The target was a phosphatase from Mammaliicoccus, or possibly one domain of it, and the binder was a nanobody. The site was a stretch of strands and loops, with the edge of a helix, that mixed nonpolar and charged side chains. All structures and binding outcomes here were predicted by computation, and none came from an assay.

Target sequence: MDKVERIIKTIKAEKNRTDKHFKGIEFNIRQNEVVMIFDYDETVNNVKQDPHYIKHNKDPEWLTLEELEKIQQALHEQNIHFIERRDEFM

Starting nanobody, numbered sequentially: QVQLQESGGGLVQPGGSLRLSCAASGSTSSIYMTGWYRQVPGKERELVATITRSGTTDFADSARGRFTISRGNAKNTVYLQMNNLKPEDTAVYYCWSLYDLKYFRGTWGQGTQVTVSS

This is the structural model for those sequences.
Amino acid sequence: MDKVERIIKTIKAEKNRTDKHFKGIEFNIRQNEVVMIFDYDETVNNVKQDPHYIKHNKDPEWLTLEELEKIQQALHEQNIHFIERRDEFM
Amino acid sequence: QVQLQESGGGLVQPGGSLRLSCAASGSTSSIYMTGWYRQVPGKERELVATITRSGTTDFADSARGRFTISRGNAKNTVYLQMNNLKPEDTAVYYCWSLYDLKYFRGTWGQGTQVTVSS
């Protein structure tokens, strides 16, 4: 399965979960790369620094700018919430 | 707080191999993703390879097929194995670790020089 297809399928699956409060996707954009993070409602499933929170949440994904564009287009089509942040610590 | 220390750089001939190490200390259980980057003087840092806490890896096109990334048994050290090195791989190599997802905070090591020259 192509990387972009896998990620989109994973996001759709996370949106449809009833045992976790998926909030959407956060894209942290640098100059030529993106770190994508799955965002969850911390008041329901998370305690600060809880290892179980990390274990049950999806891992971050590294993306190129081309991959970002494709994923965001799919998120728009599915009405899945996302935000962008510009990371300036490079 | 997480601190990173790179090591393993050096001078190698074209076609040779090197293994870089990124040793983490401090609150290392909070590391979600570690990446190796490289920088040539006068250019921006560029990603080379990443590894997530669950072990998923990814590579820039320039590294794919020649480099591998792995985590040591104690999980505090990330390795970049570089094979079939070319002069264009000459750079300072840095590791970066993401240790706070909520506020998207990461930290850099100080770098290790890799020189590929005959």

On the target, the strands contributed N28, V35, I37, E61 and W62, the loops R30, Q31, E33, D59 and P60, and the helix K3 and R6. Each variant was built on the best design so far, called the working design, and compared with it. Mutations always refer to the nanobody.

The first variant was T50S/R53A in CDR2, where T50 had rested against target W62 and R53 against target I54. Predicted binding was about the same, so the starting design stayed. S50 still met W62, while A53 only grazed target D59. Neither the threonine methyl nor the long arginine seemed essential.

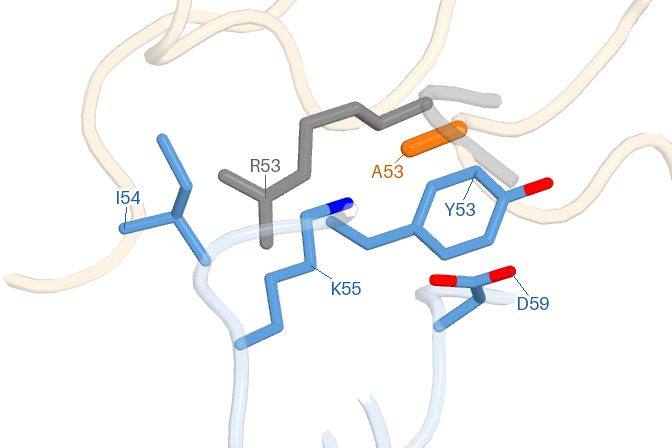
R53A near target I54 and D59, with the old side chain gray, the new one orange and target residues blue. Dashes in these pictures mark polar contacts in a single prediction; a bond that most other predictions lack is treated as absent in the text.

In Y32P/G106Q, the CDR1 tyrosine had only brushed target P60, and the CDR3 glycine had no lasting contact. This variant was predicted to bind more tightly and became the working design. P32 packed against P60, and Q106 hydrogen-bonded to target R30 and D87. The nanobody's L98 and L101 also settled onto P60, and its W108 onto target F89. Closer nonpolar packing and the new polar contacts may both have helped, but the two mutations were not tested separately.

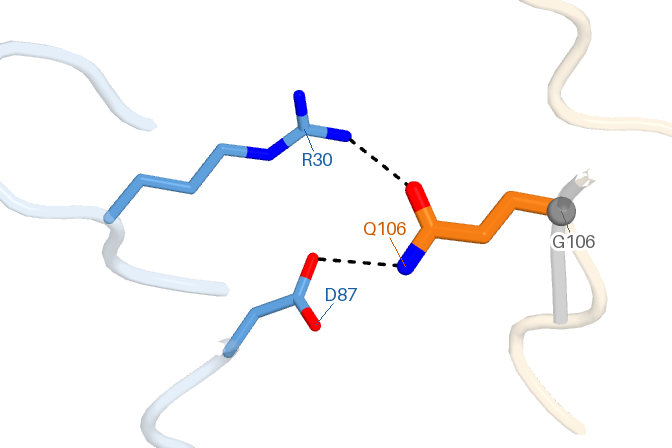
G106Q with target R30 and D87.

M33F replaced a CDR1 methionine that lay against target P60 and E61. It was predicted to impair binding greatly and was dropped. No reliable pose emerged, so contacts could not explain the result, though a rigid ring may fit here less easily than a flexible chain.

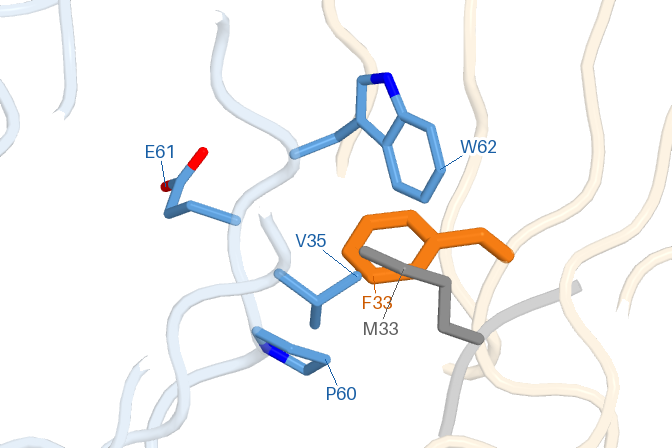
M33F with target V35, P60, E61 and W62.

Q106R changed the glutamine that hydrogen-bonded to target R30 and D87. The variant was a far poorer predicted binder and was set aside. R106 made only glancing contact with target N28, R30, E33 and V35, and the nanobody's Y37 and W96 lost touch with R30. Placing a positive charge beside that arginine was probably unfavorable.

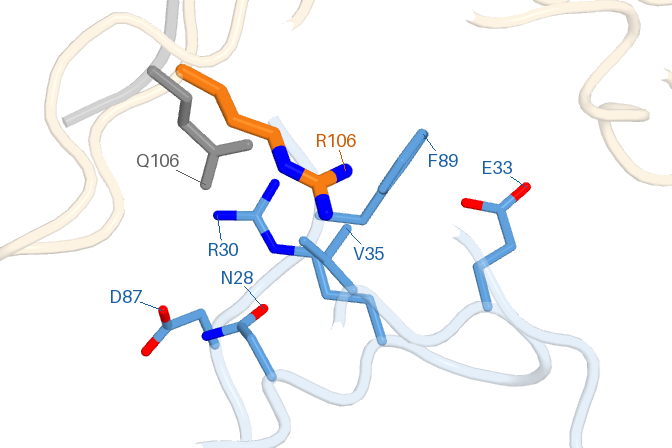
Q106R among target N28, R30, E33, V35 and D87.

L98I/F104L altered two CDR3 residues: L98 had sat on target P60, and F104 across target N28, V35 and I37. The pair was predicted to bind much more weakly and was not kept. The model found no dependable pose. Both replacements were still hydrophobic, suggesting that shape or size mattered at one or both positions.

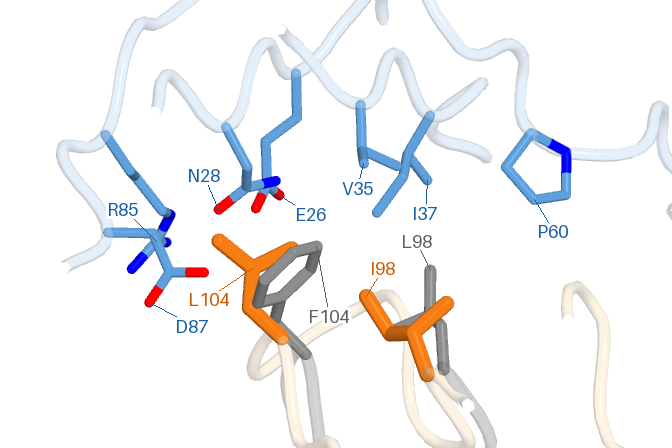
L98I/F104L laid onto the earlier design's pose, with target N28, V35, I37 and P60.

Next came M33L/R53N, at the methionine on target P60 and E61 and an arginine that by then formed a salt bridge with target D59. It was a poorer predicted binder, and the working design stood. L33 packed on target V35 and P60 but not E61, and N53 scarcely reached D59. The nanobody also lost L98's contact with P60 and E44's hydrogen bond to target N32. Either mutation could have been responsible.

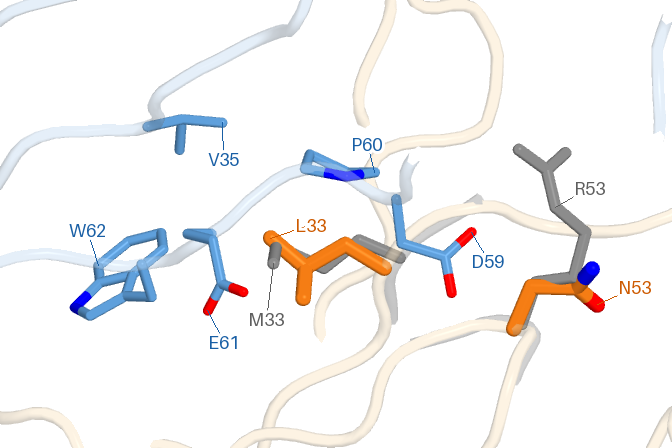
M33L/R53N with target V35, D59, P60 and E61.

R53K exchanged the arginine paired with target D59 for another cation. Predicted binding hardly changed, and arginine was retained. K53 made little contact with D59, while the nanobody's L98 and W108 came away from target P60 and F89. The salt bridge therefore looked dispensable.

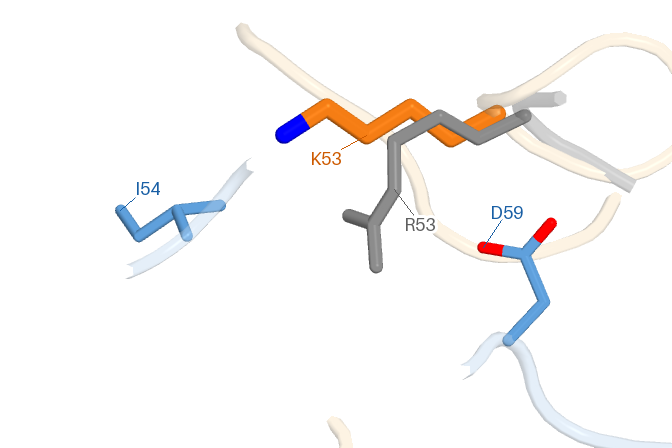
R53K beside target I54 and D59.

D58I put a hydrophobic side chain in place of the CDR2 aspartate that paired with target K3. It was predicted to bind more weakly and was discarded. I58 leaned on target W62, and the nanobody's L98 left target P60. The new packing apparently did not make up for the lost charge pair.

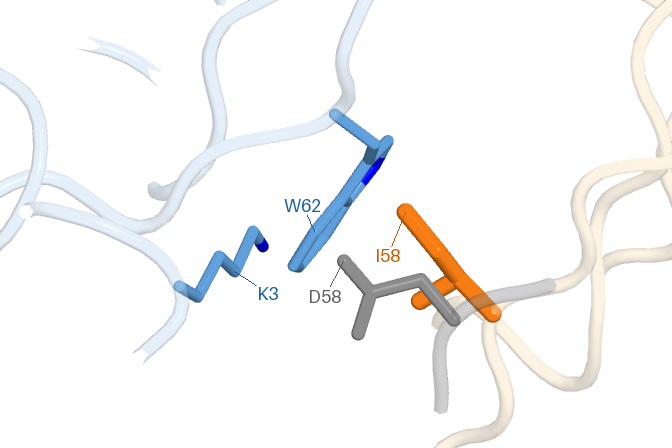
D58I with target K3 and W62.

L101K changed the CDR3 leucine that bridged target I37 and P60. This mutation was predicted to impair binding severely and went no further. There was no trustworthy pose to inspect, but burying a charge against two nonpolar residues would be expected to be costly.

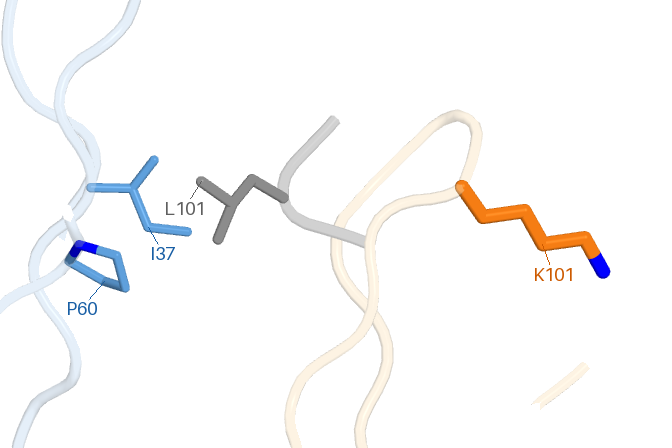
L101K laid onto the earlier design's pose, with target I37 and P60.

P32D/F104L combined mutations at the proline on target P60 and the phenylalanine on target N28, V35 and I37. It was a much poorer predicted binder and was rejected. Its pose was too uncertain to assign contacts. This repeated the result of the earlier variant containing F104L, although a charge beside P60 could also have been harmful.

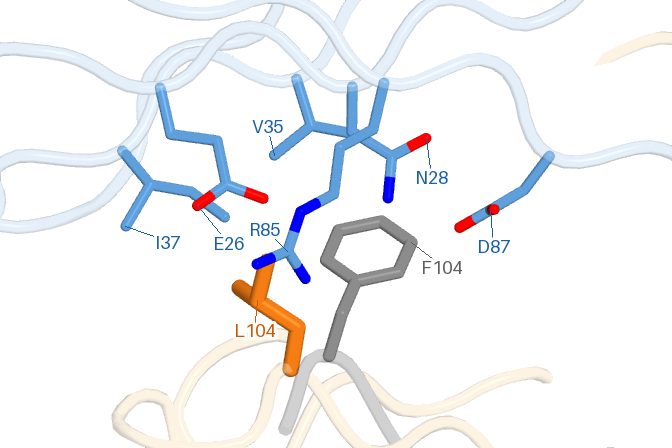
F104L with target N28, V35 and I37.

Q106K placed lysine where glutamine had bonded to target R30 and D87. The variant was predicted to bind far more weakly, so Q106 stayed. No convincing pose was found. Both cations had now fared badly here as single mutations, consistent with repulsion from R30 outweighing any attraction to D87.

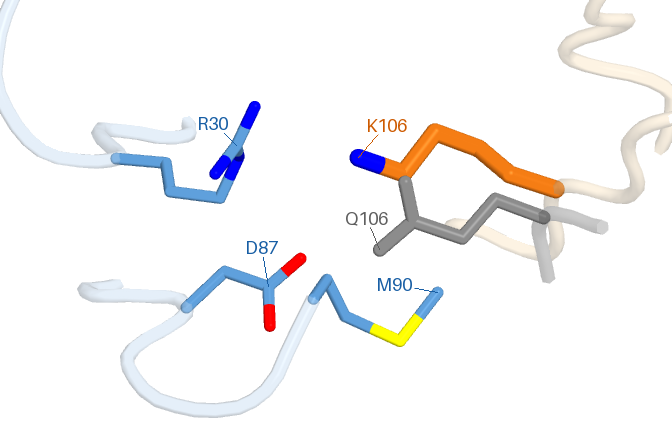
Q106K near target R30, D87 and M90.

T56R lengthened a CDR2 residue that had no consistent contact with the target. It was predicted to improve binding and was carried into the working design. R56 formed salt bridges with target D59 and E61 and packed against target R6, despite their like charges. The nanobody's R53 gave up its own bridge to D59. Reaching both acidic residues from a previously idle position probably accounted for the gain.

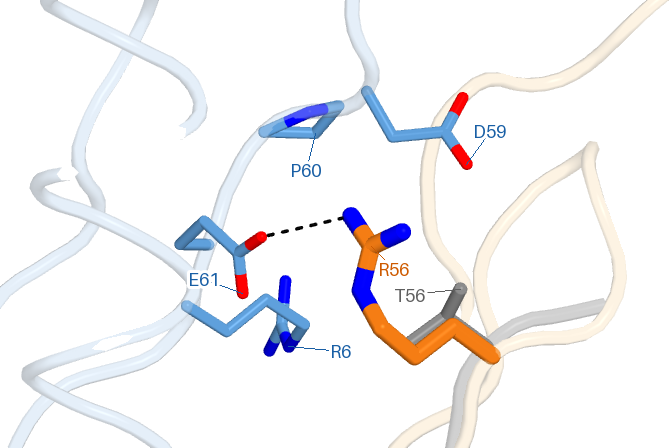
T56R with target R6, D59, P60 and E61.

In D58Y/F104S, the aspartate had paired with target K3 while lying near target E61, and the phenylalanine had covered target N28, V35, I37 and D87. The variant was predicted to bind much more weakly and was abandoned. Y58 packed on target W62, and S104 hydrogen-bonded to target E26 and N28. The nanobody's Q106 lost both hydrogen bonds, and its K102 lost a salt bridge to target E42. The new contacts seemed a poor exchange for a charge pair and broad aromatic packing, though each mutation's share was unknown.

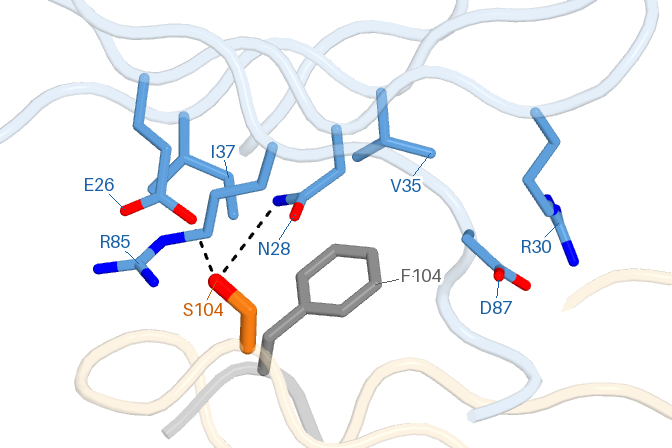
F104S with target E26, N28, V35 and I37.

M33F was then tried with R56 present, again replacing the methionine on target P60 and E61. It was predicted to impair binding and was not adopted. This time a pose formed, with F33 against target V35, P60, E61 and W62, but the nanobody's P32 and L98 both lost P60. The ring may have made its contacts at its neighbors' expense.

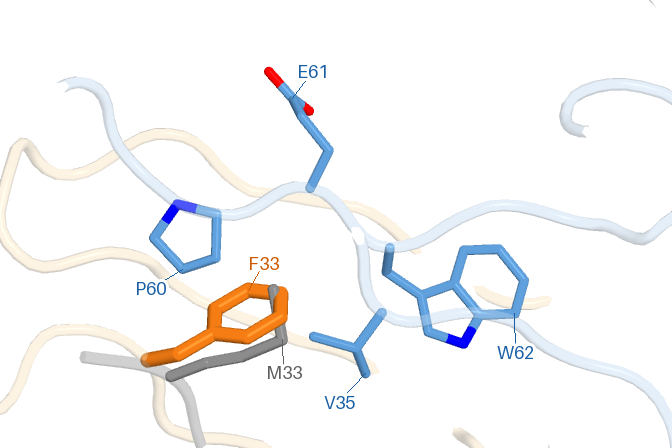
M33F among target V35, P60, E61 and W62.

R53Y/S54R changed an arginine that now only skimmed target D59 and a serine that hydrogen-bonded to it through both backbone and side chain. The result was a poorer predicted binder, leaving the working design unchanged. Y53 packed on target I54, while R54 formed a salt bridge with D59 and hydrogen bonds to the backbone of target I54, K55 and N57. These favorable-looking contacts did not explain the decline.

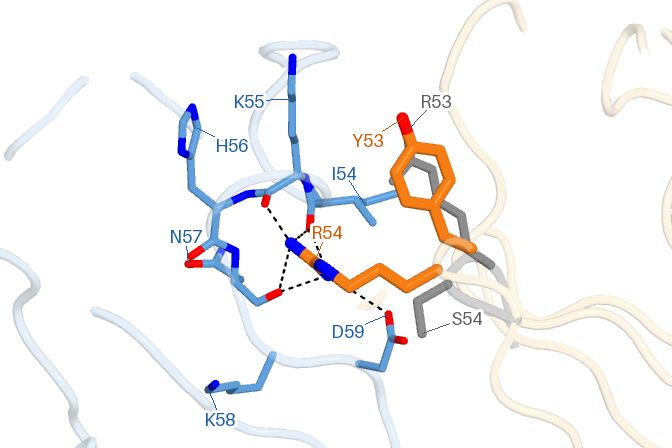
R53Y/S54R beside the target segment from I54 to D59.

S54D/Q106E introduced acids at the serine bonded to target D59 and the glutamine bonded to target R30 and D87. It was predicted to bind more tightly and became the working design. E106 formed a salt bridge with R30, and D54 kept the backbone hydrogen bond to D59 despite their like charges. On the nanobody, R53 regained its bridge to D59 and R56 bonded to the backbone of target P60, while T52 lost its hydrogen bond to D59 and Y37 and W96 lost R30. The new charge pair or the rearranged CDR2 contacts could have supplied the gain.

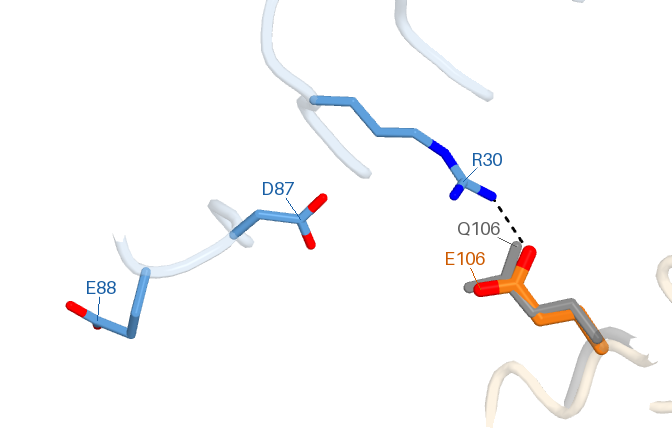
Q106E with target R30, D87 and E88.

Y103R/E106Q changed a CDR3 tyrosine with no stable target contact and reversed the mutation that had paired with target R30. It was predicted to bind about equally well and was not taken forward. R103 found no steady partner, Q106 only grazed R30, and the nanobody's K102 gained a hydrogen bond to the backbone of target Y40. Unless something compensated for its loss, the E106 salt bridge was not crucial.

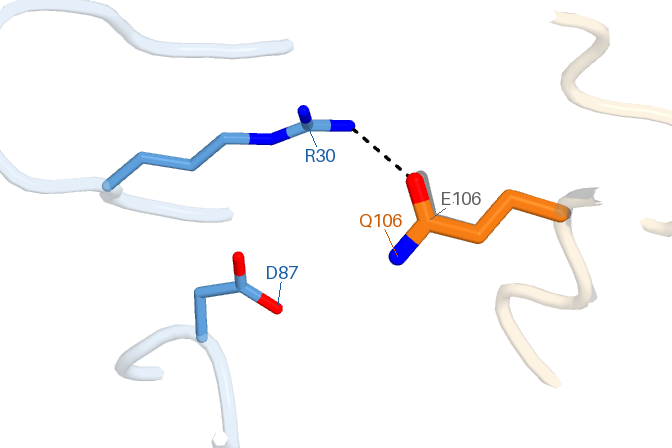
E106Q with target R30 and D87.

The best design overall carried Y32P/S54D/T56R/G106E. It was a far better predicted binder than the starting nanobody, and its interface was modelled with confidence.

Final sequence: QVQLQESGGGLVQPGGSLRLSCAASGSTSSIPMTGWYRQVPGKERELVATITRDGRTDFADSARGRFTISRGNAKNTVYLQMNNLKPEDTAVYYCWSLYDLKYFRETWGQGTQVTVSS

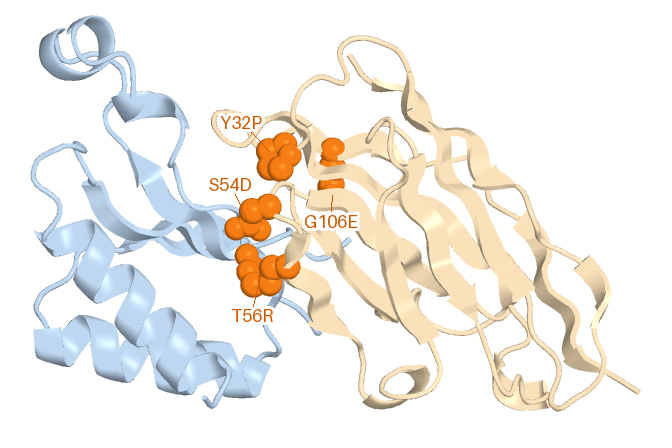
The final complex, with the target pale blue, the nanobody pale orange and side chains that differ from the start as orange spheres.

Overall, the predictions favored closely fitted nonpolar side chains over target P60, V35 and I37, supplied by the nanobody's P32, M33, L98, L101 and F104. Methionine suited position 33 better than phenylalanine, and lysine was strongly disfavored at 101. Every variant lacking F104 fared much worse, although each carried a second mutation. The framework's Y37 and L47 also met target E33 and W62, but were never varied.

Around that core, the predictions favored arginine at nanobody position 56 for the target's acidic D59 and E61 patch, aspartate at 58 for target K3, and glutamate or glutamine at 106 beside target R30. Position 53 tolerated alanine or lysine, and aspartate at 54 was supported only as part of a pair. The changes to avoid were a positive charge at 106, a charge in the nonpolar core, and trading the K3 salt bridge for packing on target W62.